A minibinder against the N-terminal domain of RimO

This site on the MTTase N-terminal domain of RimO, the ribosomal protein uS12 methylthiotransferase of Zymomonas mobilis, posed a mixed chemical problem. A strand offered backbone hydrogen bonds, a helix beside it presented a row of carboxylates, and another helix mixed leucines with charged side chains. An 87-residue minibinder had to meet all of these at once and make up for the water it displaced. Nothing was assayed: the structures and every effect on binding described here were predicted by a model.

The target sequence: PKIGMVSLGCPKALVDSERILTKLRSEGYNLSSQYDEADVVLVNTCGFIDSAKEESLDAIGEAMAENGRVIVTGCLGNEANRIRERFPDILAITGAQQYEEVVSAVHDAAP

The starting binder: SNEIFMRVYGPAFRALETAEQLIAAVLRSARILRPFMPAPVEEPILGVDIVPDPDREHSYRIRITTPRLIFRAELNGSVLDLFVRDN

Modelled complex:
Amino acid sequence: PKIGMVSLGCPKALVDSERILTKLRSEGYNLSSQYDEADVVLVNTCGFIDSAKEESLDAIGEAMAENGRVIVTGCLGNEANRIRERFPDILAITGAQQYEEVVSAVHDAAP
Amino acid sequence: SNEIFMRVYGPAFRALETAEQLIAAVLRSARILRPFMPAPVEEPILGVDIVPDPDREHSYRIRITTPRLIFRAELNGSVLDLFVRDN
Repeated sequence: PKIGMVSLGCPKALVDSERILTKLRSEGYNLSSQYDEADVVLVNTCGFIDSAKEESLDAIGEAMAENGRVIVTGCLGNEANRIRERFPDILAITGAQQYEEVVSAVHDAAP
Repeated sequence: SNEIFMRVYGPAFRALETAEQLIAAVLRSARILRPFMPAPVEEPILGVDIVPDPDREHSYRIRITTPRLIFRAELNGSVLDLFVRDN
């Protein structure tokens, strides 16, 4: 199965993204070269400040438009109700540093 | 193809103006892909090509060549599309 990867560019999100990809690689997943052909798109968000929250929502929206099968993780995932209200079709929402939950959600979405 | 891809959203990307800043942003972002890359990001740079988009502000096509990797990036405002493949 192929994963599309989207990350916010703040330092914490970049570190967490590398850790998530390390675990996904260890589970045998590969990265897609295009979002519309990915089995699922993972969006690692940042929610530390309001501008990062809005940028995270923009990233989710673009992934939904380009693919539609989206898993959200990272700091904004702690505000799952806000995300669901705006994007009701998100496949799964996990919080920051829940790496095992991210892998489980990816497995359920792209078995 | 051996090309791997990710997208990074960074509002600070709109402030990048110099070749050094653009190269640093691409390579820093590329570290995320390290688990999937066949070679280290930290290889010496053999070549750089940066072409501004004449129709869009804050937009560039960037190619960075190292001995074993080619980094191709498309920066459009605050959104960086990064592709990495074997050289």

In the starting complex, the binder's first strand paired with the target backbone at M5, S7 and G9. The beginning of its first helix met target E55, and its second helix lay against the target helix running from L14 to R25. Each variant was compared with the parent sequence, meaning the best design up to that point, and an edit was carried forward only if it improved on that parent.

1. The edit R31->Y replaced an arginine in the binder's second helix that only grazed target E18. With it, the modelled binder appeared to bind the target just as tightly. The tyrosine found no lasting partner, although contacts appeared elsewhere, including a backbone hydrogen bond between binder F5 and target S32. Position 31 probably lay too far toward the rim for either side chain to matter much.

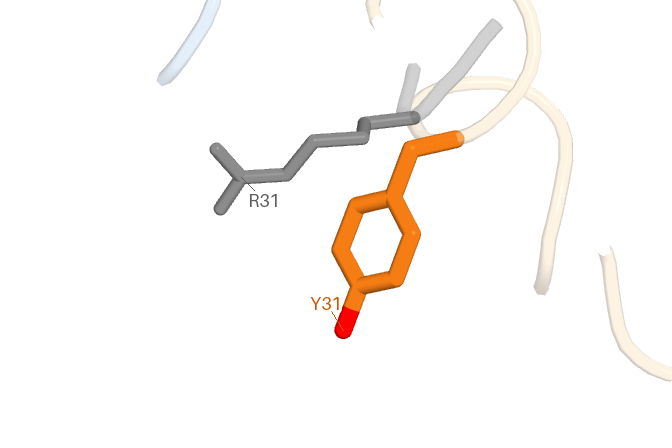
The binder edit R31->Y, with the old side chain gray and the new one orange; target residues, blue in these close-ups, were too distant to be drawn here. Here and below, any dashes link polar atoms that lie close in one sampled model; the description keeps to bonds found in a majority of the models.

2. I32->F changed the next residue along, an isoleucine that rested against target L14, S17 and L21. Edited this way, the binder was predicted to bind far less strongly. The phenylalanine kept only the contact with target L14. A large, rigid ring probably could not settle into the space between the two helices.

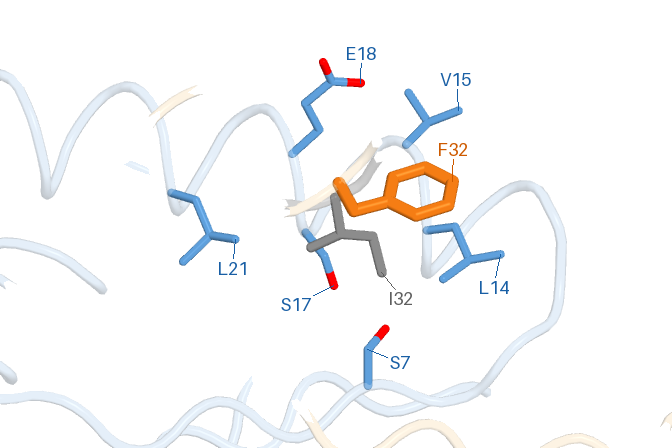
The binder edit I32->F, with target S7, L14, V15, S17, E18 and L21.

3. I32->M put methionine in place of the same isoleucine, against target L14, S17 and L21. The edit left the predicted interaction essentially alone. Methionine retained target L14 and S17 and exchanged L21 for S7. Its flexible, unbranched chain could presumably adapt to a space that the ring could not.

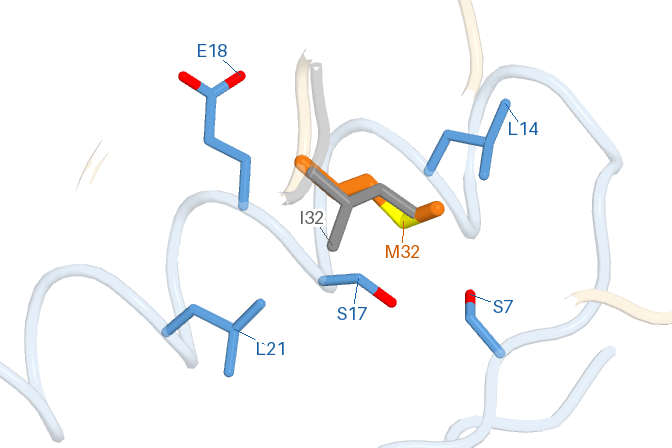
The binder edit I32->M, with target S7, L14, S17, E18 and L21.

4. F5->H altered a phenylalanine in the binder's first strand that lay against target S33 and Y35. Swapping in histidine left an equally good binder in the model. The imidazole touched the same residues, suggesting that a smaller, more polar ring served as well as a hydrophobic one.

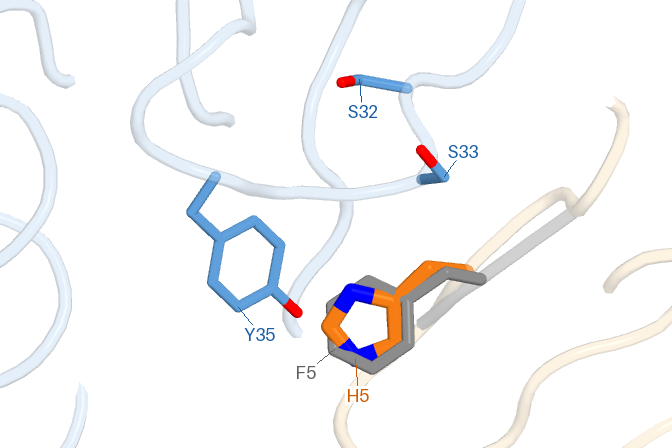
The binder edit F5->H beside target S32, S33 and Y35.

5. P35->Y replaced a proline in the binder's second helix that nestled against target E18, L21 and T22, with its backbone hydrogen-bonded to target R25. With tyrosine, the binder was predicted to hold the target less tightly. The bond to R25 and the contact with T22 survived, but E18 and L21 were lost, and a new backbone bond from binder F5 to target S32 did not compensate. The tyrosine was probably too large to sit where the compact proline had.

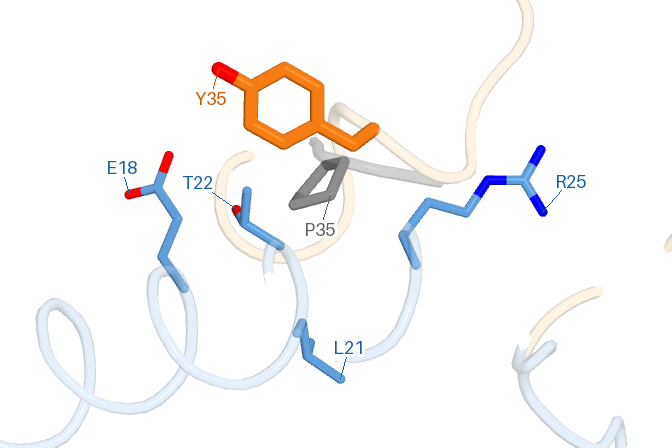
The binder edit P35->Y, with target E18, L21, T22 and R25.

6. R7->K changed a binder strand residue that paired its backbone with target M5 and S7, touched and hydrogen-bonded to target Y35, and formed salt bridges with target E62 and E66. So edited, the binder was expected to bind about as strongly. Lysine kept the strand pairing and the packing against Y35, but lost the Y35 hydrogen bond and the salt bridges, while binder Y9 lost some packing. Those particular ion pairs seemed dispensable, at least while the positive charge remained.

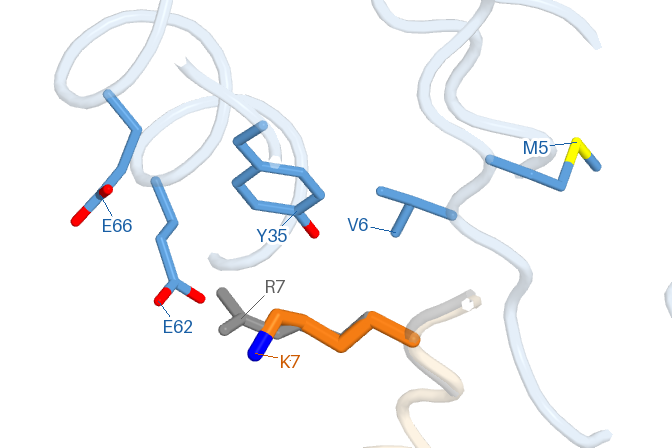
The binder edit R7->K, with target M5, V6, Y35, E62 and E66.

7. Y9->L removed a binder strand tyrosine that touched target V6, E55, A59 and E62, hydrogen-bonded to E62, and paired its backbone with target S7 and G9. The computed interaction was little changed. Leucine preserved the backbone pairing but packed only against target A59, while binder R7 gained target V6 and lost its bridge to E66. The main chain may have supplied much of what this position contributed.

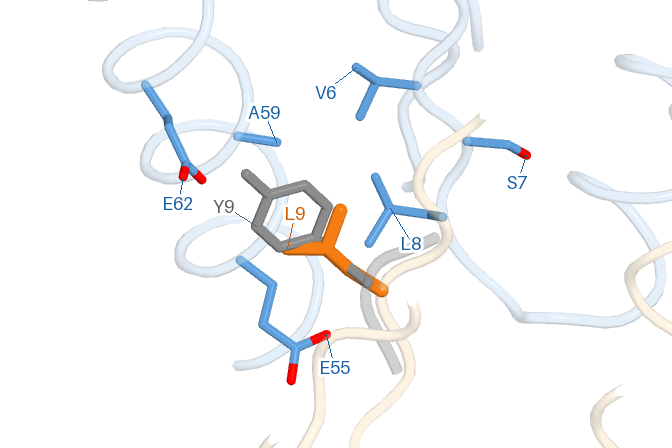
The binder edit Y9->L among target V6, S7, L8, E55, A59 and E62.

8. P11->R replaced the proline at the beginning of the binder's first helix, which leaned on target E55. Swapping in arginine gave a stronger predicted binder, and this became the parent sequence. The packing gave way to a hydrogen bond from the binder backbone to target E55. Proline has no amide hydrogen to donate, so the likely gain was an NH for the carboxylate, perhaps helped by a positive charge near this acidic helix.

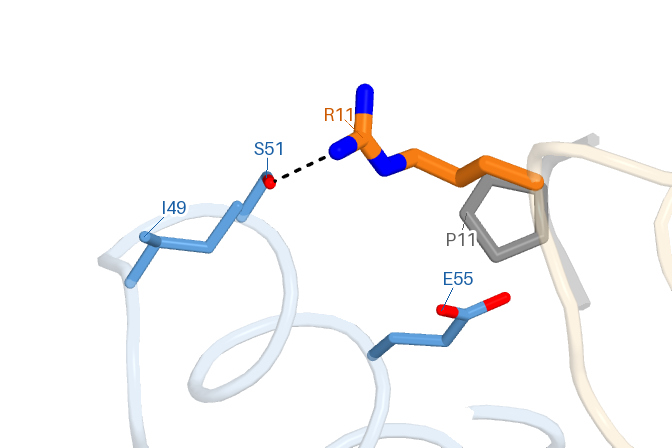
The binder edit P11->R, with target I49, S51 and E55.

9. P35->A exchanged the binder proline lying against target E18, L21 and T22. With alanine, the modelled binder appeared to bind just as tightly as its new parent. Alanine touched target T22 and R25, while binder F36 lost contact with target Y29. Taken with the tyrosine variant, this suggested that compactness mattered more than the proline ring itself.

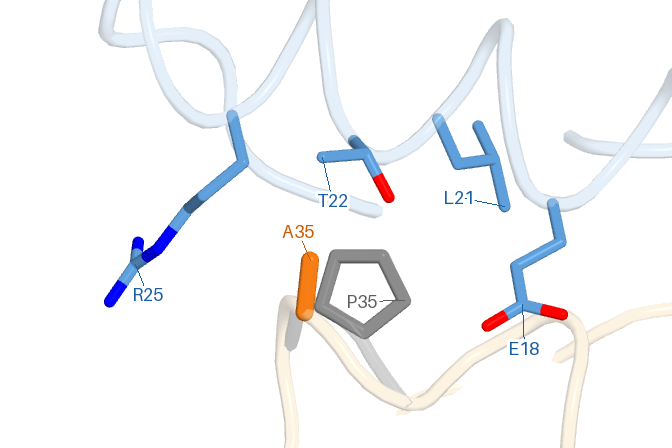
The binder edit P35->A, with target E18, L21, T22 and R25.

10. R7->M replaced the binder arginine that paired with target M5 and S7, lay against Y35 and bridged to E62 and E66. Edited this way, the binder was predicted to bind less strongly. Methionine kept the backbone pairing and touched target V6, Y35 and E62, but could form no salt bridge, and some packing shifted elsewhere. Since lysine had been tolerated even without those bridges, the likely cost was the loss of positive charge beside the glutamates.

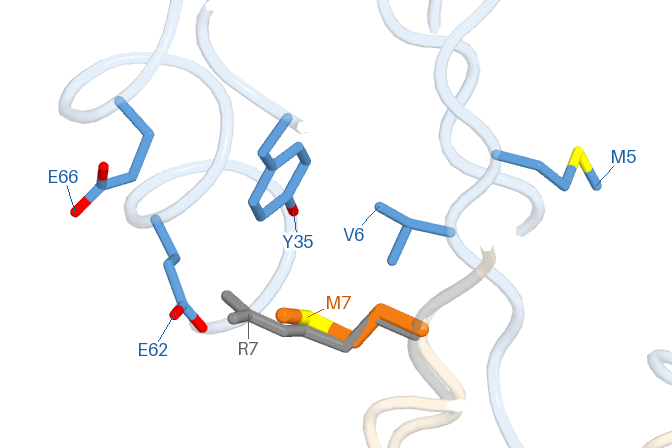
The binder edit R7->M, with target M5, V6, Y35, E62 and E66.

11. I32->F was made again, now in the parent carrying R11, where the isoleucine still met target L14, S17 and L21. The edit greatly weakened the predicted interaction. This time the ring touched target L14, V15 and E18, and binder Y9 picked up target L8. Once more S17 and L21 were lost, consistent with a ring too bulky for the isoleucine's place.

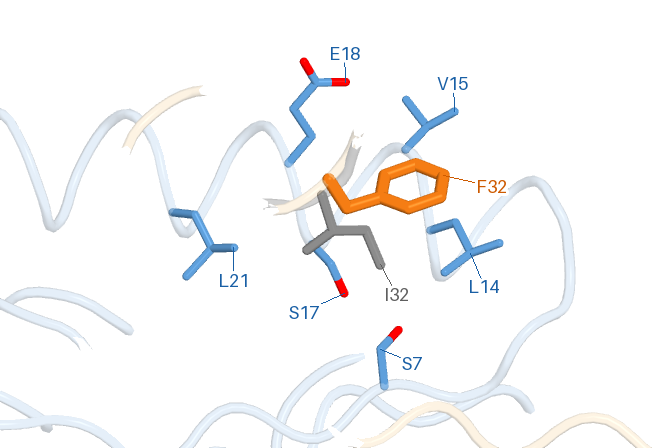
The binder edit I32->F among target S7, L14, V15, S17, E18 and L21.

12. F36->W enlarged a ring in the binder's second helix that sat among target L21, R25, Y29, N30 and L31. Swapping in tryptophan left a far weaker binder in the model. The indole touched the same residues, and binder P35 even regained its backbone bond to target R25, so the contacts did not explain the result. Strain from fitting a larger ring into a snug site was one possibility.

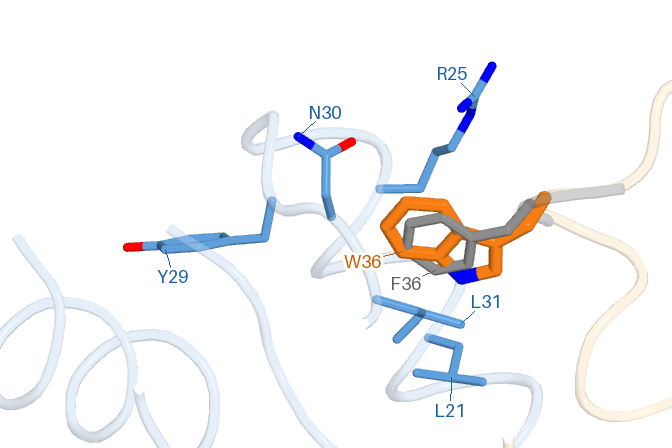
The binder edit F36->W, with target L21, R25, Y29, N30 and L31.

13. V8->N changed a binder strand valine that made only glancing contact with target S7, L8, G9 and L14. With asparagine, the modelled binder appeared to bind less tightly. The new side chain hydrogen-bonded to the backbone of target G9, but amid gains and losses elsewhere, binder F5 left target Y35 and binder I32 left target L21. Valine favors strand geometry more than asparagine does and is cheaper to remove from water, which may have outweighed the new bond.

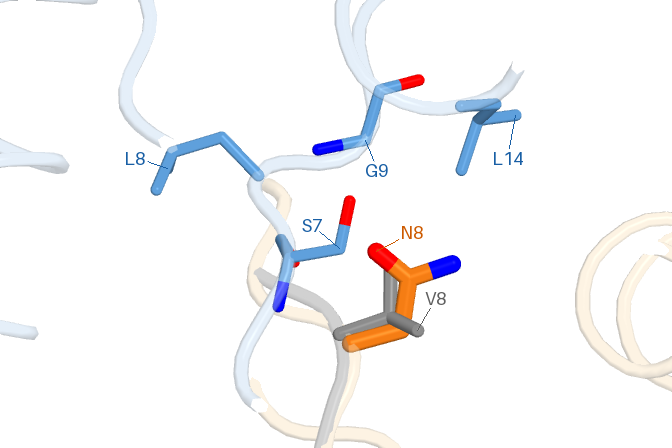
The binder edit V8->N beside target S7, L8, G9 and L14.

14. R7->K was repeated in the parent carrying R11, where binder R7 paired with the target strand, touched target Y35 and bridged to E62 and E66. So edited, the binder was expected to bind just as strongly. Lysine kept the pairing and the Y35 contact, and this time both touched and formed a salt bridge with target E62, against which binder Y9 no longer packed. Either basic residue seemed adequate here.

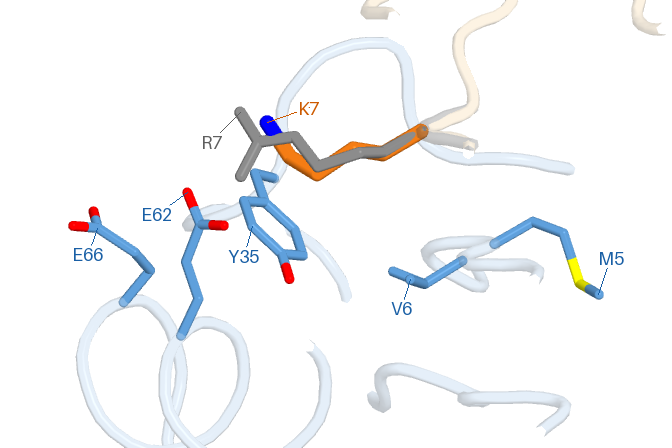
The binder edit R7->K beside target M5, V6, Y35, E62 and E66.

15. E3->S removed a charge from a binder loop that just brushed target S33. The edit left the predicted interaction about where it was. Serine made the same marginal contact, so this position probably lay outside the working interface.

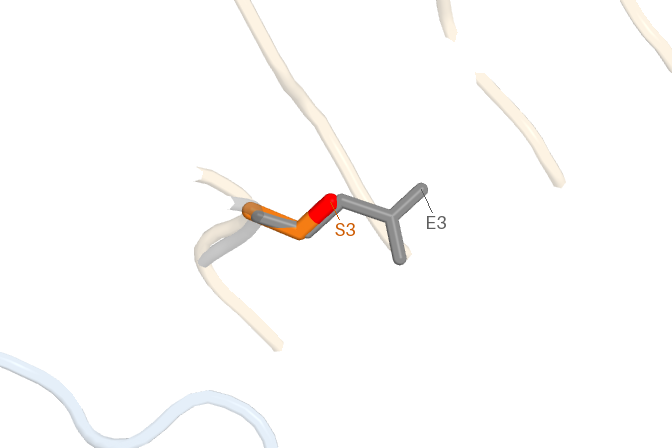
The binder edit E3->S, with no target residue near enough to be drawn.

16. R11->K exchanged the binder arginine whose backbone hydrogen-bonded to target E55. Swapping in lysine gave an equally good predicted binder, and the parent kept arginine. The backbone bond persisted, which argued against a special role for the guanidinium group. Because both residues supply an NH and a positive charge, the comparison could not separate those contributions.

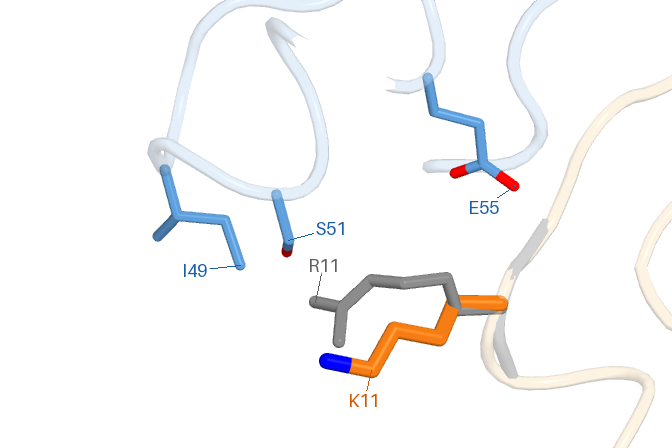
The binder edit R11->K, with target I49, S51 and E55.

17. L33->S replaced a leucine in the binder's second helix that only skimmed target L21 and L31. With serine, the binder was predicted to bind far less tightly. Serine made no persistent target contact, binder I32 lost target S17, and binder F36 lost target Y29. So large an effect from so light a contact suggested that the leucine supported the binder's own packing and held its neighbors in place.

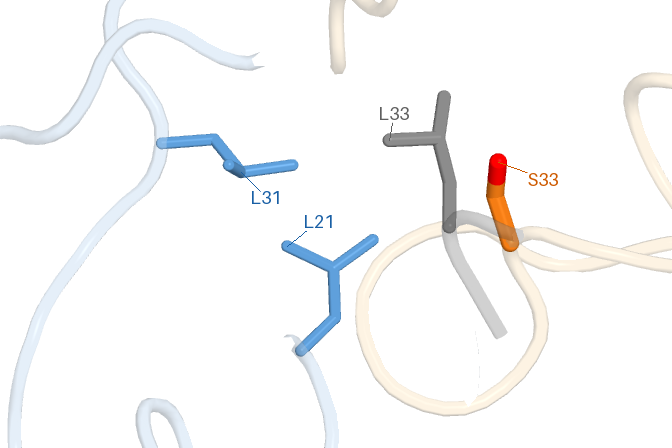
The binder edit L33->S, with target L21 and L31.

18. F5->R changed the binder phenylalanine that, in this parent, lay against target S33 and Y35 and paired its backbone with target S32. Edited this way, the binder was predicted to bind more strongly, and it became the parent sequence. Arginine kept the packing and hydrogen-bonded to the backbone of target S33, while the S32 bond disappeared. Binder R7 gained a backbone bond to target Y35 but lost its bridge to E62, and binder F36 lost target Y29. The likely advantage was a side chain long enough both to pack and to reach a backbone carbonyl, a bond that histidine had not made.

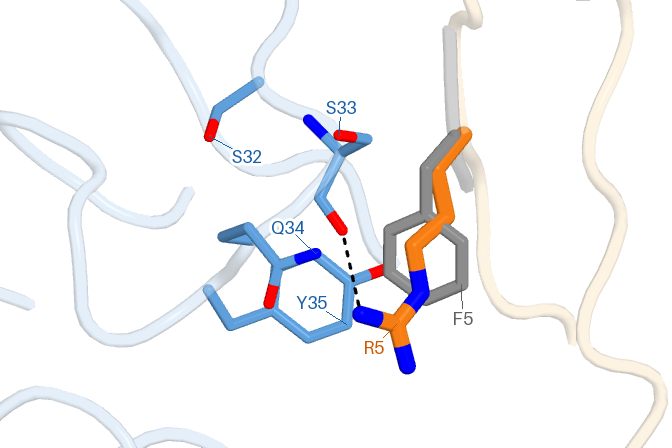
The binder edit F5->R, with target S32, S33, Q34 and Y35.

19. I32->A shortened the binder isoleucine resting against target L14, S17 and L21. The edit strengthened the predicted interaction and was carried forward. Alanine gave up those contacts and touched target E18, while binder F36 recovered target Y29. With methionine neutral and phenylalanine very costly, the simplest inference was a crowded position, where a methyl group let the helix seat more comfortably.

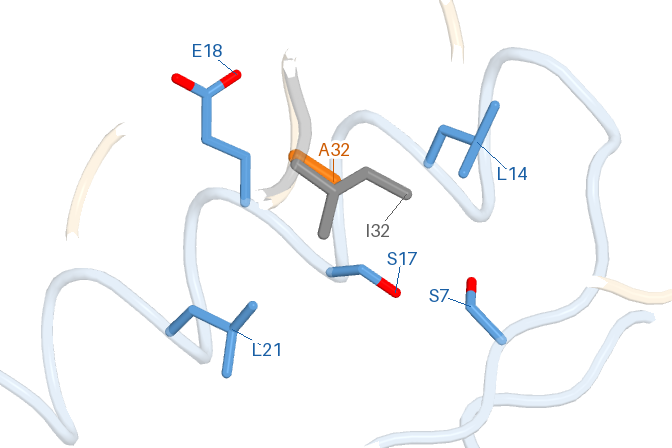
The binder edit I32->A, with target S7, L14, S17, E18 and L21.

The best design overall carried F5->R/P11->R/I32->A. It was predicted to bind far better than the starting binder, and its interface was modelled with confidence.

Its sequence: SNEIRMRVYGRAFRALETAEQLIAAVLRSARALRPFMPAPVEEPILGVDIVPDPDREHSYRIRITTPRLIFRAELNGSVLDLFVRDN

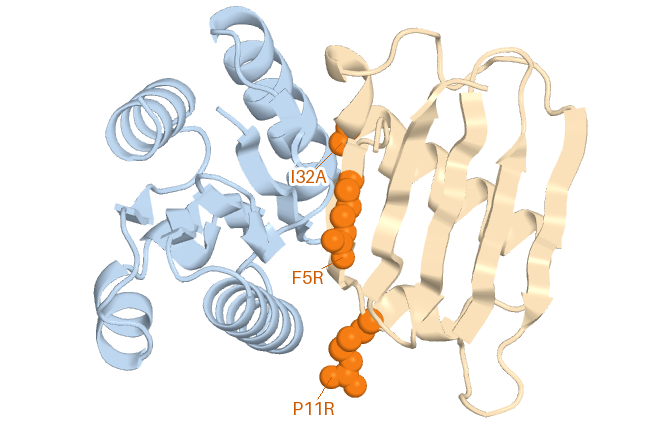
The whole final complex, with the target pale blue, the binder pale orange and the side chains changed by F5->R/P11->R/I32->A as orange spheres.

The predictions favored a binder whose strand paired with target M5, S7 and G9 through the backbone of positions 7 and 9. Along that strand, they preferred arginine at 5, to pack and reach the target backbone, and either arginine or lysine at 7, facing target E62 and E66. Valine did better than asparagine at 8, whereas 9 accepted tyrosine or leucine. At binder position 11, they favored a basic residue with a free backbone NH for target E55.

On the binder's second helix, the predictions rewarded fit over size: alanine at 32, a supporting leucine at 33, compact proline or alanine at 35, and phenylalanine at 36 against target L21, R25 and Y29 to L31. The choices to avoid were aromatic bulk at 32 or 35, tryptophan at 36, small polar replacements for the hydrophobic residues at 8 and 33, loss of the positive charge at 7, and proline at 11.